User: The target is molybdopterin-guanine dinucleotide biosynthesis protein B from Syntrophomonadaceae.

Target: MVPAISFVGHHNSGKTTLLVKVIRHLTLWNIRTAVIKHSQHGFDLPVEKDSERFYQAGSGLVYASSPKMSLRYRRERIERNLSDIYDEVKADADLVITEGYKTGPYPKIEVVRQATGDLLPDLPNLIGRVSDRQVNDGIPCFGFDQDLEIARFIVDRFRLL

Starting minibinder: SDEERELIDALAREMARNLDAVDYLGDDFFLRVAERSARTRAEEASSDPAVQARILRRLRGVVARRIRERKARQ

Structure prediction before any mutation:
């Protein structure tokens, strides 16, 4: 079973910037990651891309292929649940990371800035925090400049090495 | 074979470069990362277990040499 971890927090808490840094460390260490990002508001689609035009014209599936990258636009009748997405991506990963899914089943790292609001209430399976101030509640807490330490924490927690 | 030896030599050079990229790590964690890199690369390079084992042995030699070099710098 491929381990999974969620990074959760308020909009503008810096989750994405931090997670990019963490992924860079894991990649350098030959730990393959798959990322599942939740967007409640849908996606901005670039109007200049041919793939978007096919999708906007009504195609249910557009598969764009290139030598080093592929992308897929898929029209969903019902939003896919997290477990189905996990099953699809786990074959390509040593670790699955979600950005969001705060009510989901995976161990969570909460990313919080004092300026963006209070701690999220009632987070199930909270194993760590990234914060611009100390939080003294027995949960490991990291600063935003400790992306290396966060990556090592994840490696140790899930025995990825 | 000469073809296998050339492959193994190329992979050894690749491993040395990859170890340069993670040389900033402390010794214990460096070893864990380096060992994973050696195992993963040997598995990727061939489906034949005997070839995998020969590649892994060579890549572990590269790691061991880097460990000695790091100790000499301390």
């Amino acid at each position: 079973m491929v381990p999974a971890i969620s990074f959760v927090g308020h909009h503008n808490s810096g989750k994405t910037t931090l997670l990019v840094k963490v992924i860079r460390h894991l990649t350098l260490w030959n730990i393959r990651t798959a990322v599942i990002k939740h967007s409640q508001h849908g996606f901005d689609l670039p109007v200049e891309k041919d793939s978007e035009r096919f999708y906007q014209a009504g195609s249910g599936l557009v598969y764009a292929s290139s030598p080093k990258m592929s992308l897929r636009y898929r029209r969903e009748r019902i939003e896919r649940n997290l477990s189905d997405i996990y099953d699809e991506v786990k074959a390509d990963a040593d670790l699955v990371i979600t950005e969001g899914y705060k009510t989901g089943p995976y161990p969570k790292i909460e990313v919080v800035r004092q300026a963006t609001g209070d701690l999220l209430p009632d987070l199930p399976n909270l194993i760590g925090r990234v914060s611009d101030r100390q939080v003294n509640d027995g949960i490991p807490c990291f600063g935003f400049d400790q992306d290396l330490e966060i990556a090592r924490f994840i490696v140790d927690r899930f025995r990825l090495l | 074979s000469d073809e296998e030896r050339e492959l193994i030599d190329a992979l050894a050079r690749e491993m040395a470069r990859n170890l340069d990229a993670v040389d900033y790590l402390g010794d214990d964690f460096f070893l864990r990362v380096a060992e994973r890199s050696a195992r993963t690369r040997a598995e990727e390079a061939s489906s034949d277990p005997a070839v995998q084992a020969r590649i892994l042995r060579r890549l572990r030699g590269v790691v061991a040499r880097r460990i000695r070099e790091r100790k000499a710098r301390q």

Model: All structures and binding outcomes here are computed predictions, with no assay behind them.

User: What do the binder mutations F29E and S37R do in helix 2?

Model: F29 nestles among target W29, R152, V155 and L161, while S37 hydrogen-bonds to target N30. The variant scores far below the starting design and has no reliable pose. A carboxylate probably suits the ring's largely nonpolar surroundings poorly, though S37R may contribute.

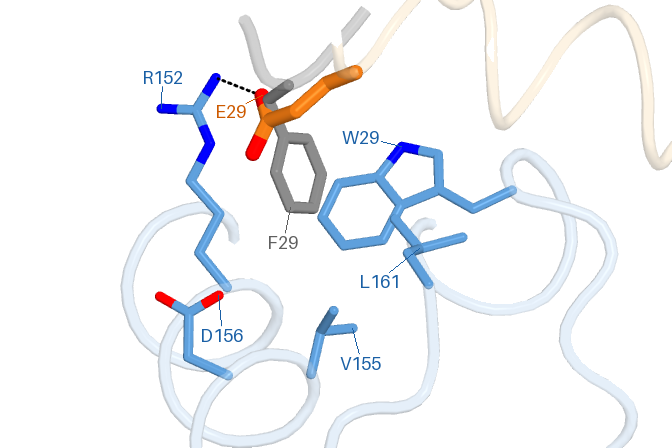
F29E is shown near target W29, R152, V155 and L161, with the old side chain gray, the new one orange and the target blue. Dashes in these pictures mark polar contacts in a single prediction; a bond that most other predictions lack is treated as absent in the text.

User: What about V22I, F29H and R32K?

Model: Besides F29, this changes V22 in helix 1, which touches target L28, and R32 in helix 2, which salt-bridges to target D156 and rests against L161. The calculation strongly disfavors it, leaving the binder's placement uncertain. Histidine's polarity and lysine's shorter reach could both matter.

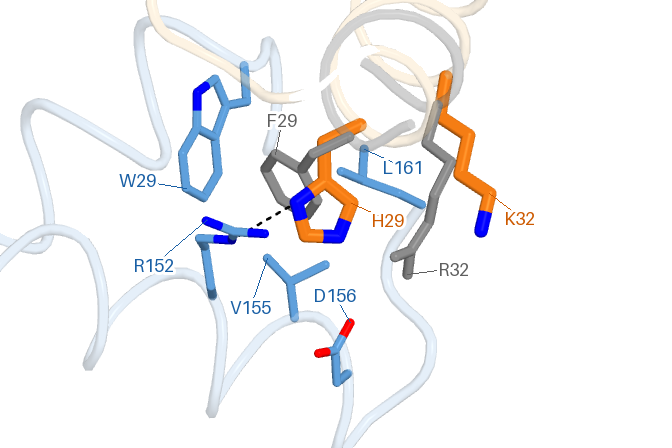
F29H and R32K appear beside target W29, R152, D156 and L161.

User: And L25A alone?

Model: L25, in the binder's loop, leans on target W29. The mutation is a predicted loss. Alanine makes no lasting contact, and although binder A21 now reaches target L28, F29 loses target V155, R32 its bridge to D156, and R36 its contact with I31. Leucine may help seat the neighboring helix.

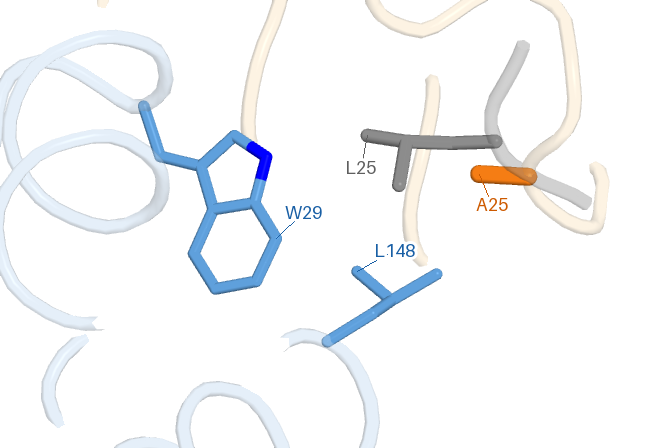
L25A is shown with target W29 and L148.

User: How do F29H, R32L and R36Y fare?

Model: Alongside F29 and R32, this replaces helix 2's R36, which salt-bridges to target D94, hydrogen-bonds to the backbone of N30 and L160, and touches N30, I31 and L161. The variant comes out far behind, without a dependable pose. Removing both arginines' charges plausibly compounds the change at F29.

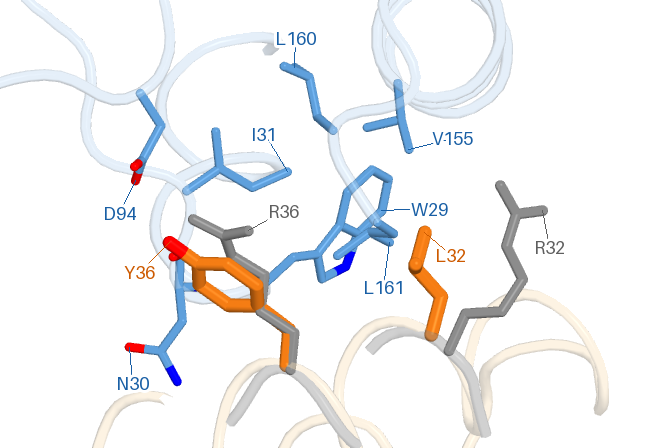
R36Y and R32L are overlaid on the earlier pose near target N30, D94 and L161.

User: What happens with L25M, V33W and R36W?

Model: L25 and helix 2's V33 both contact target W29, and R36 holds its polar network. The set is predicted to destabilize the complex greatly, and no clear arrangement emerges. The tryptophans may crowd the site, and neither can form a salt bridge.

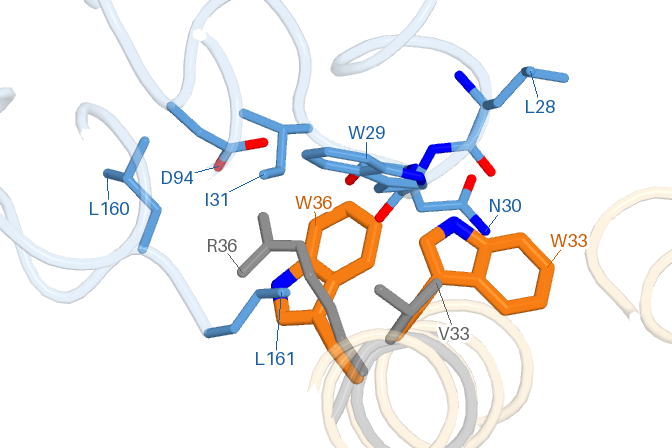
R36W and V33W are superimposed on the earlier pose beside target W29, N30 and D94.

User: What does L31A do?

Model: L31 lies in helix 2 without a persistent target contact. The variant scores above the start and becomes the running best. A31 also stays off the target, but binder T40 now touches target N30. The effect seems indirect, and the contacts leave its cause unclear.

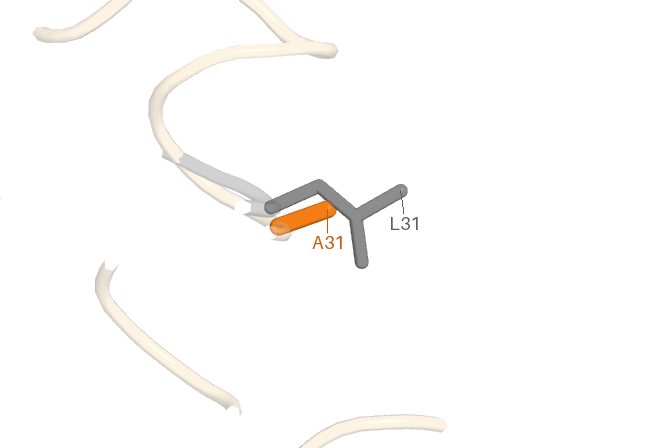
L31A is shown with no target residue near enough to draw.

User: On that background, what about Y24F and F29M?

Model: Loop residue Y24 rests on target L148, and F29 fills its usual site. The predicted loss is large. F24 keeps L148, while M29 retains target W29, R152 and L161 but misses V155. Methionine may fill the space less well, though the missing tyrosine hydroxyl could also count.

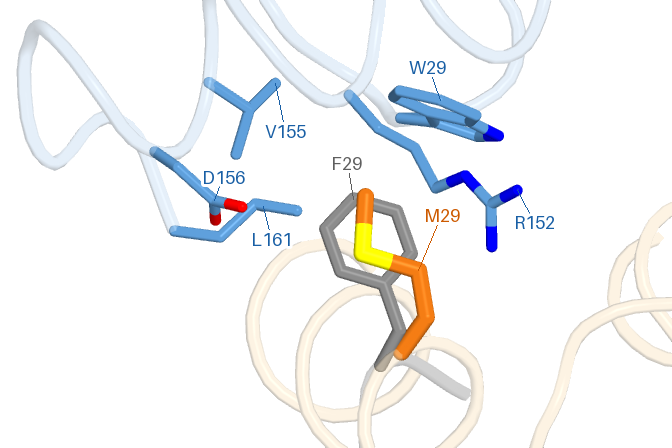
F29M is drawn among target W29, R152, V155 and L161.

User: And Y24W with R32H?

Model: Y24 touches target L148, and R32 pairs with target D156. This scores far below the running best, with no trustworthy pose. Histidine is short and mostly neutral, so probably cannot sustain the pairing, and tryptophan may be too bulky.

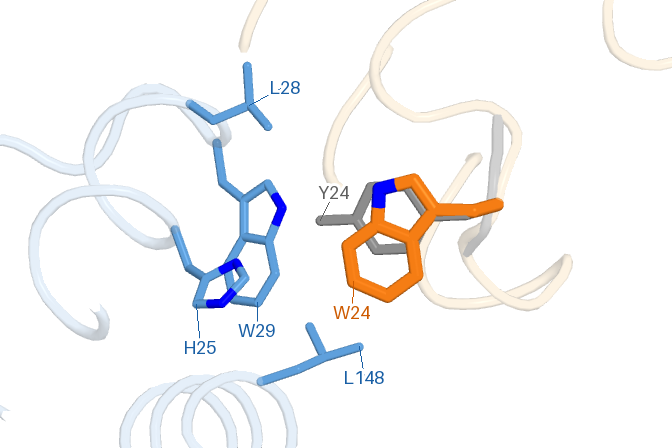
Y24W is laid onto the earlier pose near target H25, W29 and L148.

User: How about M15L, T40S and R41Y?

Model: M15 in helix 1 and R41 in helix 2 lack stable target contacts, while T40 meets target N30. The calculation favors the trio, making it the running best. S40 keeps that contact, Y41 grazes N30, and binder N18 gains a hydrogen bond to target L28's backbone. That bond may help, but no single mutation can take credit.

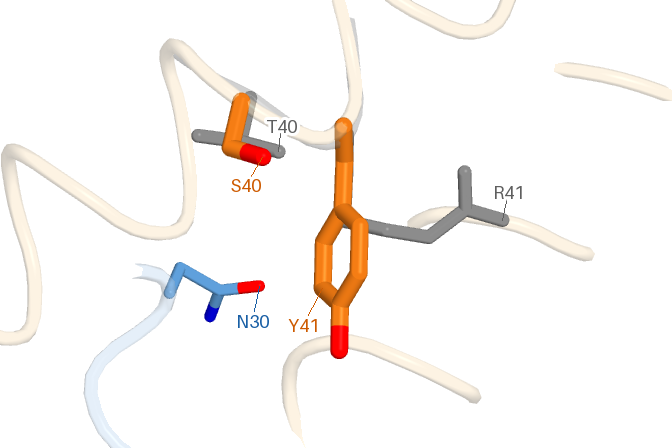
T40S and R41Y appear beside target N30.

User: What follows from N18I, R32M and R36N?

Model: N18, in helix 1, bonds to target L28's backbone, and the arginines engage target D156, D94 and nearby backbone. The variant falls far behind in the prediction and cannot be placed reliably. Isoleucine's side chain cannot hydrogen-bond and both positive charges disappear, which likely undoes the polar anchoring.

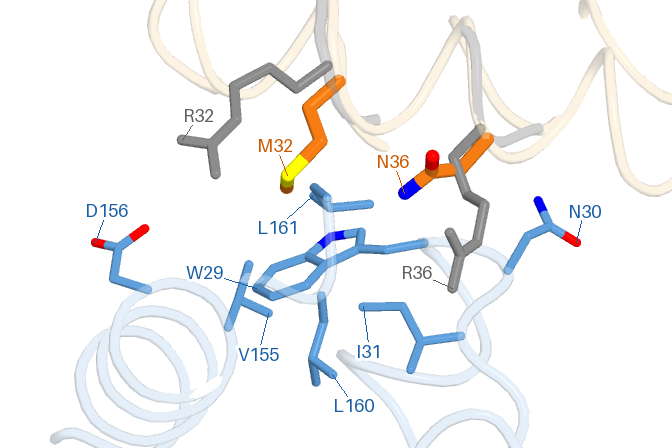
R36N and R32M are overlaid on the earlier pose near target N30, D156 and L161.

User: What about S40A and Y41L?

Model: S40 sits against target N30, which Y41 only brushes. The pair is disfavored. A40 still touches N30 and binder R36 regains target I31, but L41 has no consistent partner and binder N18 loses its backbone bond. A small shift in seating might be responsible.

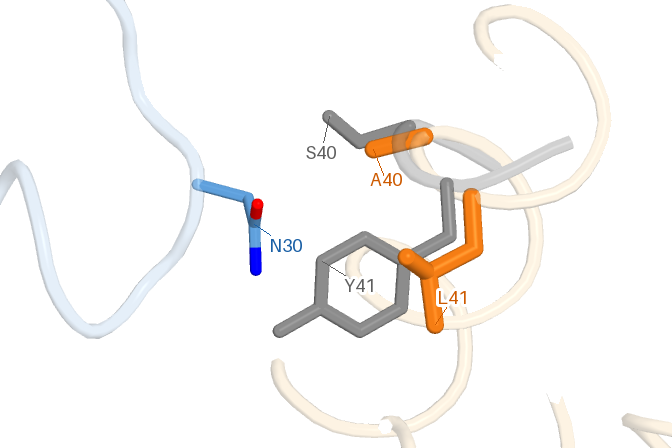
S40A and Y41L are shown with target N30.

User: And A21I, F29W and R36E?

Model: A21 in helix 1 contacts target L28, F29 sits by target W29, and R36 pairs with target D94. The result is a large predicted loss with no settled pose. Glutamate probably repels D94, and the larger side chains may not fit.

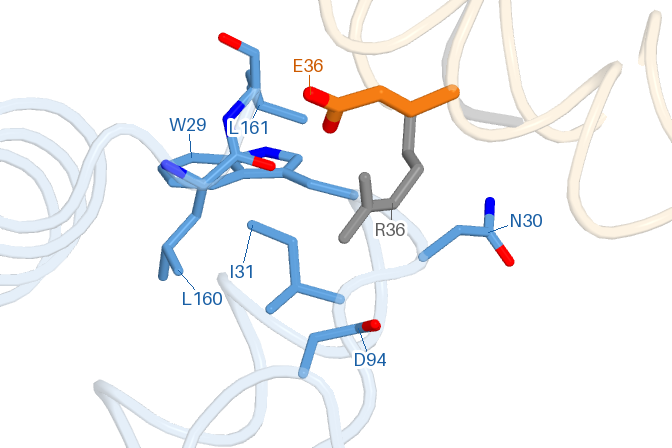
R36E is superimposed on the earlier pose near target N30, D94 and L160.

User: What does Y41W do by itself?

Model: Y41 makes only glancing contact with target N30. The variant scores below the running best. W41 hydrogen-bonds to N30, but binder N18's bond to target L28 vanishes again, suggesting that a new bond can cost a more useful one elsewhere.

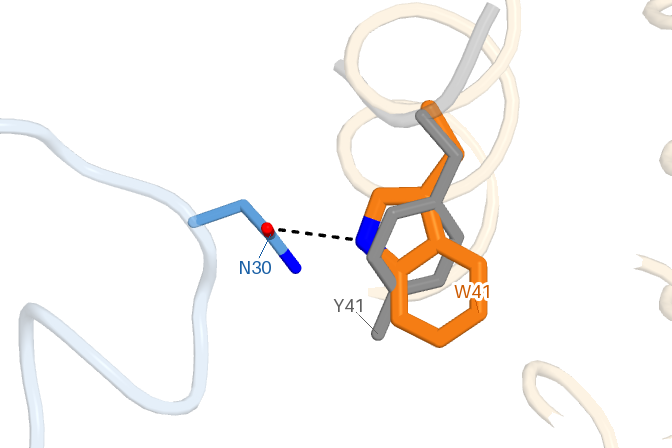
Y41W is drawn next to target N30.

User: How do G26D and A45G fare?

Model: Neither G26 in the loop nor A45 in helix 2 holds a target contact. Together the mutations are predicted to stabilize the complex, and both join the running best. D26 forms a salt bridge with target R152, while G45 stays off the target. The charge pair is the likelier cause, although it is not tested alone.

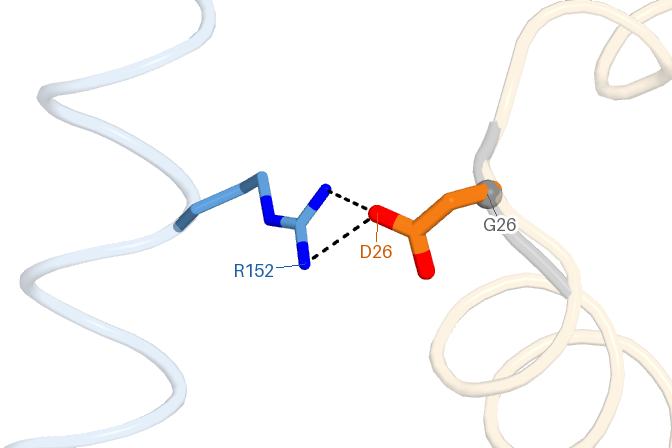
G26D is shown beside target R152.

User: What about A21M, Y24F and F29P?

Model: Here A21 skims target L28, Y24 touches target L148 and hydrogen-bonds to W29, and F29 keeps its usual neighbors. The variant is heavily disfavored, and its pose is unresolved. Proline removes the aromatic ring and may distort helix 2, while F24 lacks the hydroxyl.

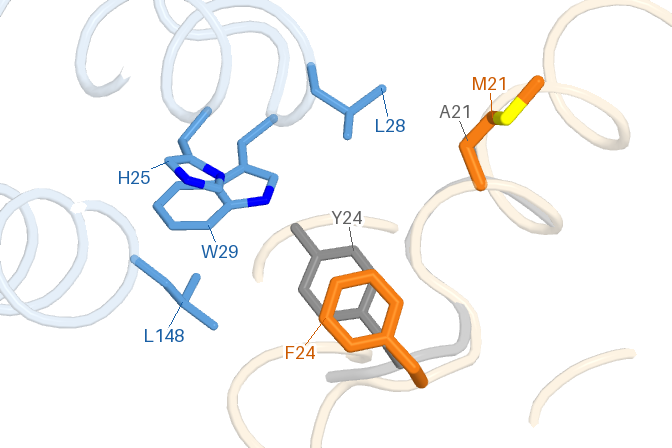
Y24F and A21M are laid onto the earlier pose near target L28, W29 and L148.

User: And D26K, R32Y and S40N?

Model: D26 and R32 bridge to target R152 and D156 respectively, and S40 touches target N30. This comes out far behind. K26 and Y32 make no sustained contact, although N40 keeps N30 and adds a bond to its backbone. Losing both salt bridges probably outweighs that addition.

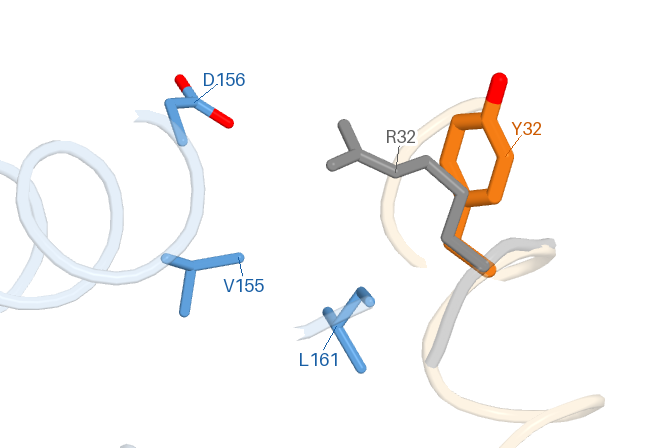
R32Y appears with target V155, D156 and L161.

User: What happens with N18Q, F29L and Y41E?

Model: N18 bonds to target L28's backbone, F29 fills its site, and Y41 grazes target N30. The variant scores below the running best. L29 keeps target W29 and R152 but misses V155 and L161, Q18 merely brushes N30, and E41 has no regular partner. Binder R36 regains target I31, but Y24's hydrogen bond and S40's contact disappear. Leucine may be only a partial substitute for the ring, though the mutations' effects cannot be separated.

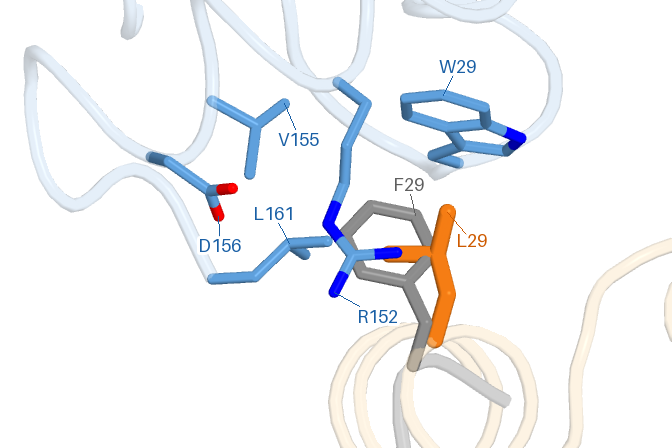
F29L is shown among target W29, R152, V155 and L161.

User: Which design is best overall?

Model: The one carrying M15L, G26D, L31A, T40S, R41Y and A45G scores far above the start, with a confidently predicted interface.

Its sequence: SDEERELIDALARELARNLDAVDYLDDDFFARVAERSARSYAEEGSSDPAVQARILRRLRGVVARRIRERKARQ

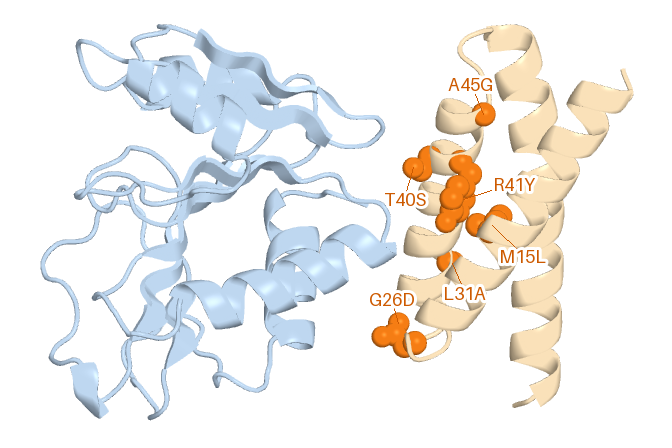
The final complex shows the target in pale blue and the binder in pale orange, with side chains changed from the start as orange spheres.

User: What does this target want from a binder?

Model: The predictions favor a nonpolar core around target W29, made of binder L25, V33 and F29, whose ring also reaches target R152, V155 and L161. Beside it, binder V22 covers target L28, and Y24 meets target L148 while hydrogen-bonding to W29.

Around that core they favor complementary charges, with binder D26, R32 and R36 facing target R152, D156 and D94 respectively. Small polar residues complete the edge, with binder N18 at target L28's backbone and S37 and S40 at target N30.

They disfavor trimming L25 to alanine or enlarging Y41 to tryptophan. Every variant replacing Y24, F29, R32 or R36 also falls behind, so those are best kept, although each is changed only alongside other mutations.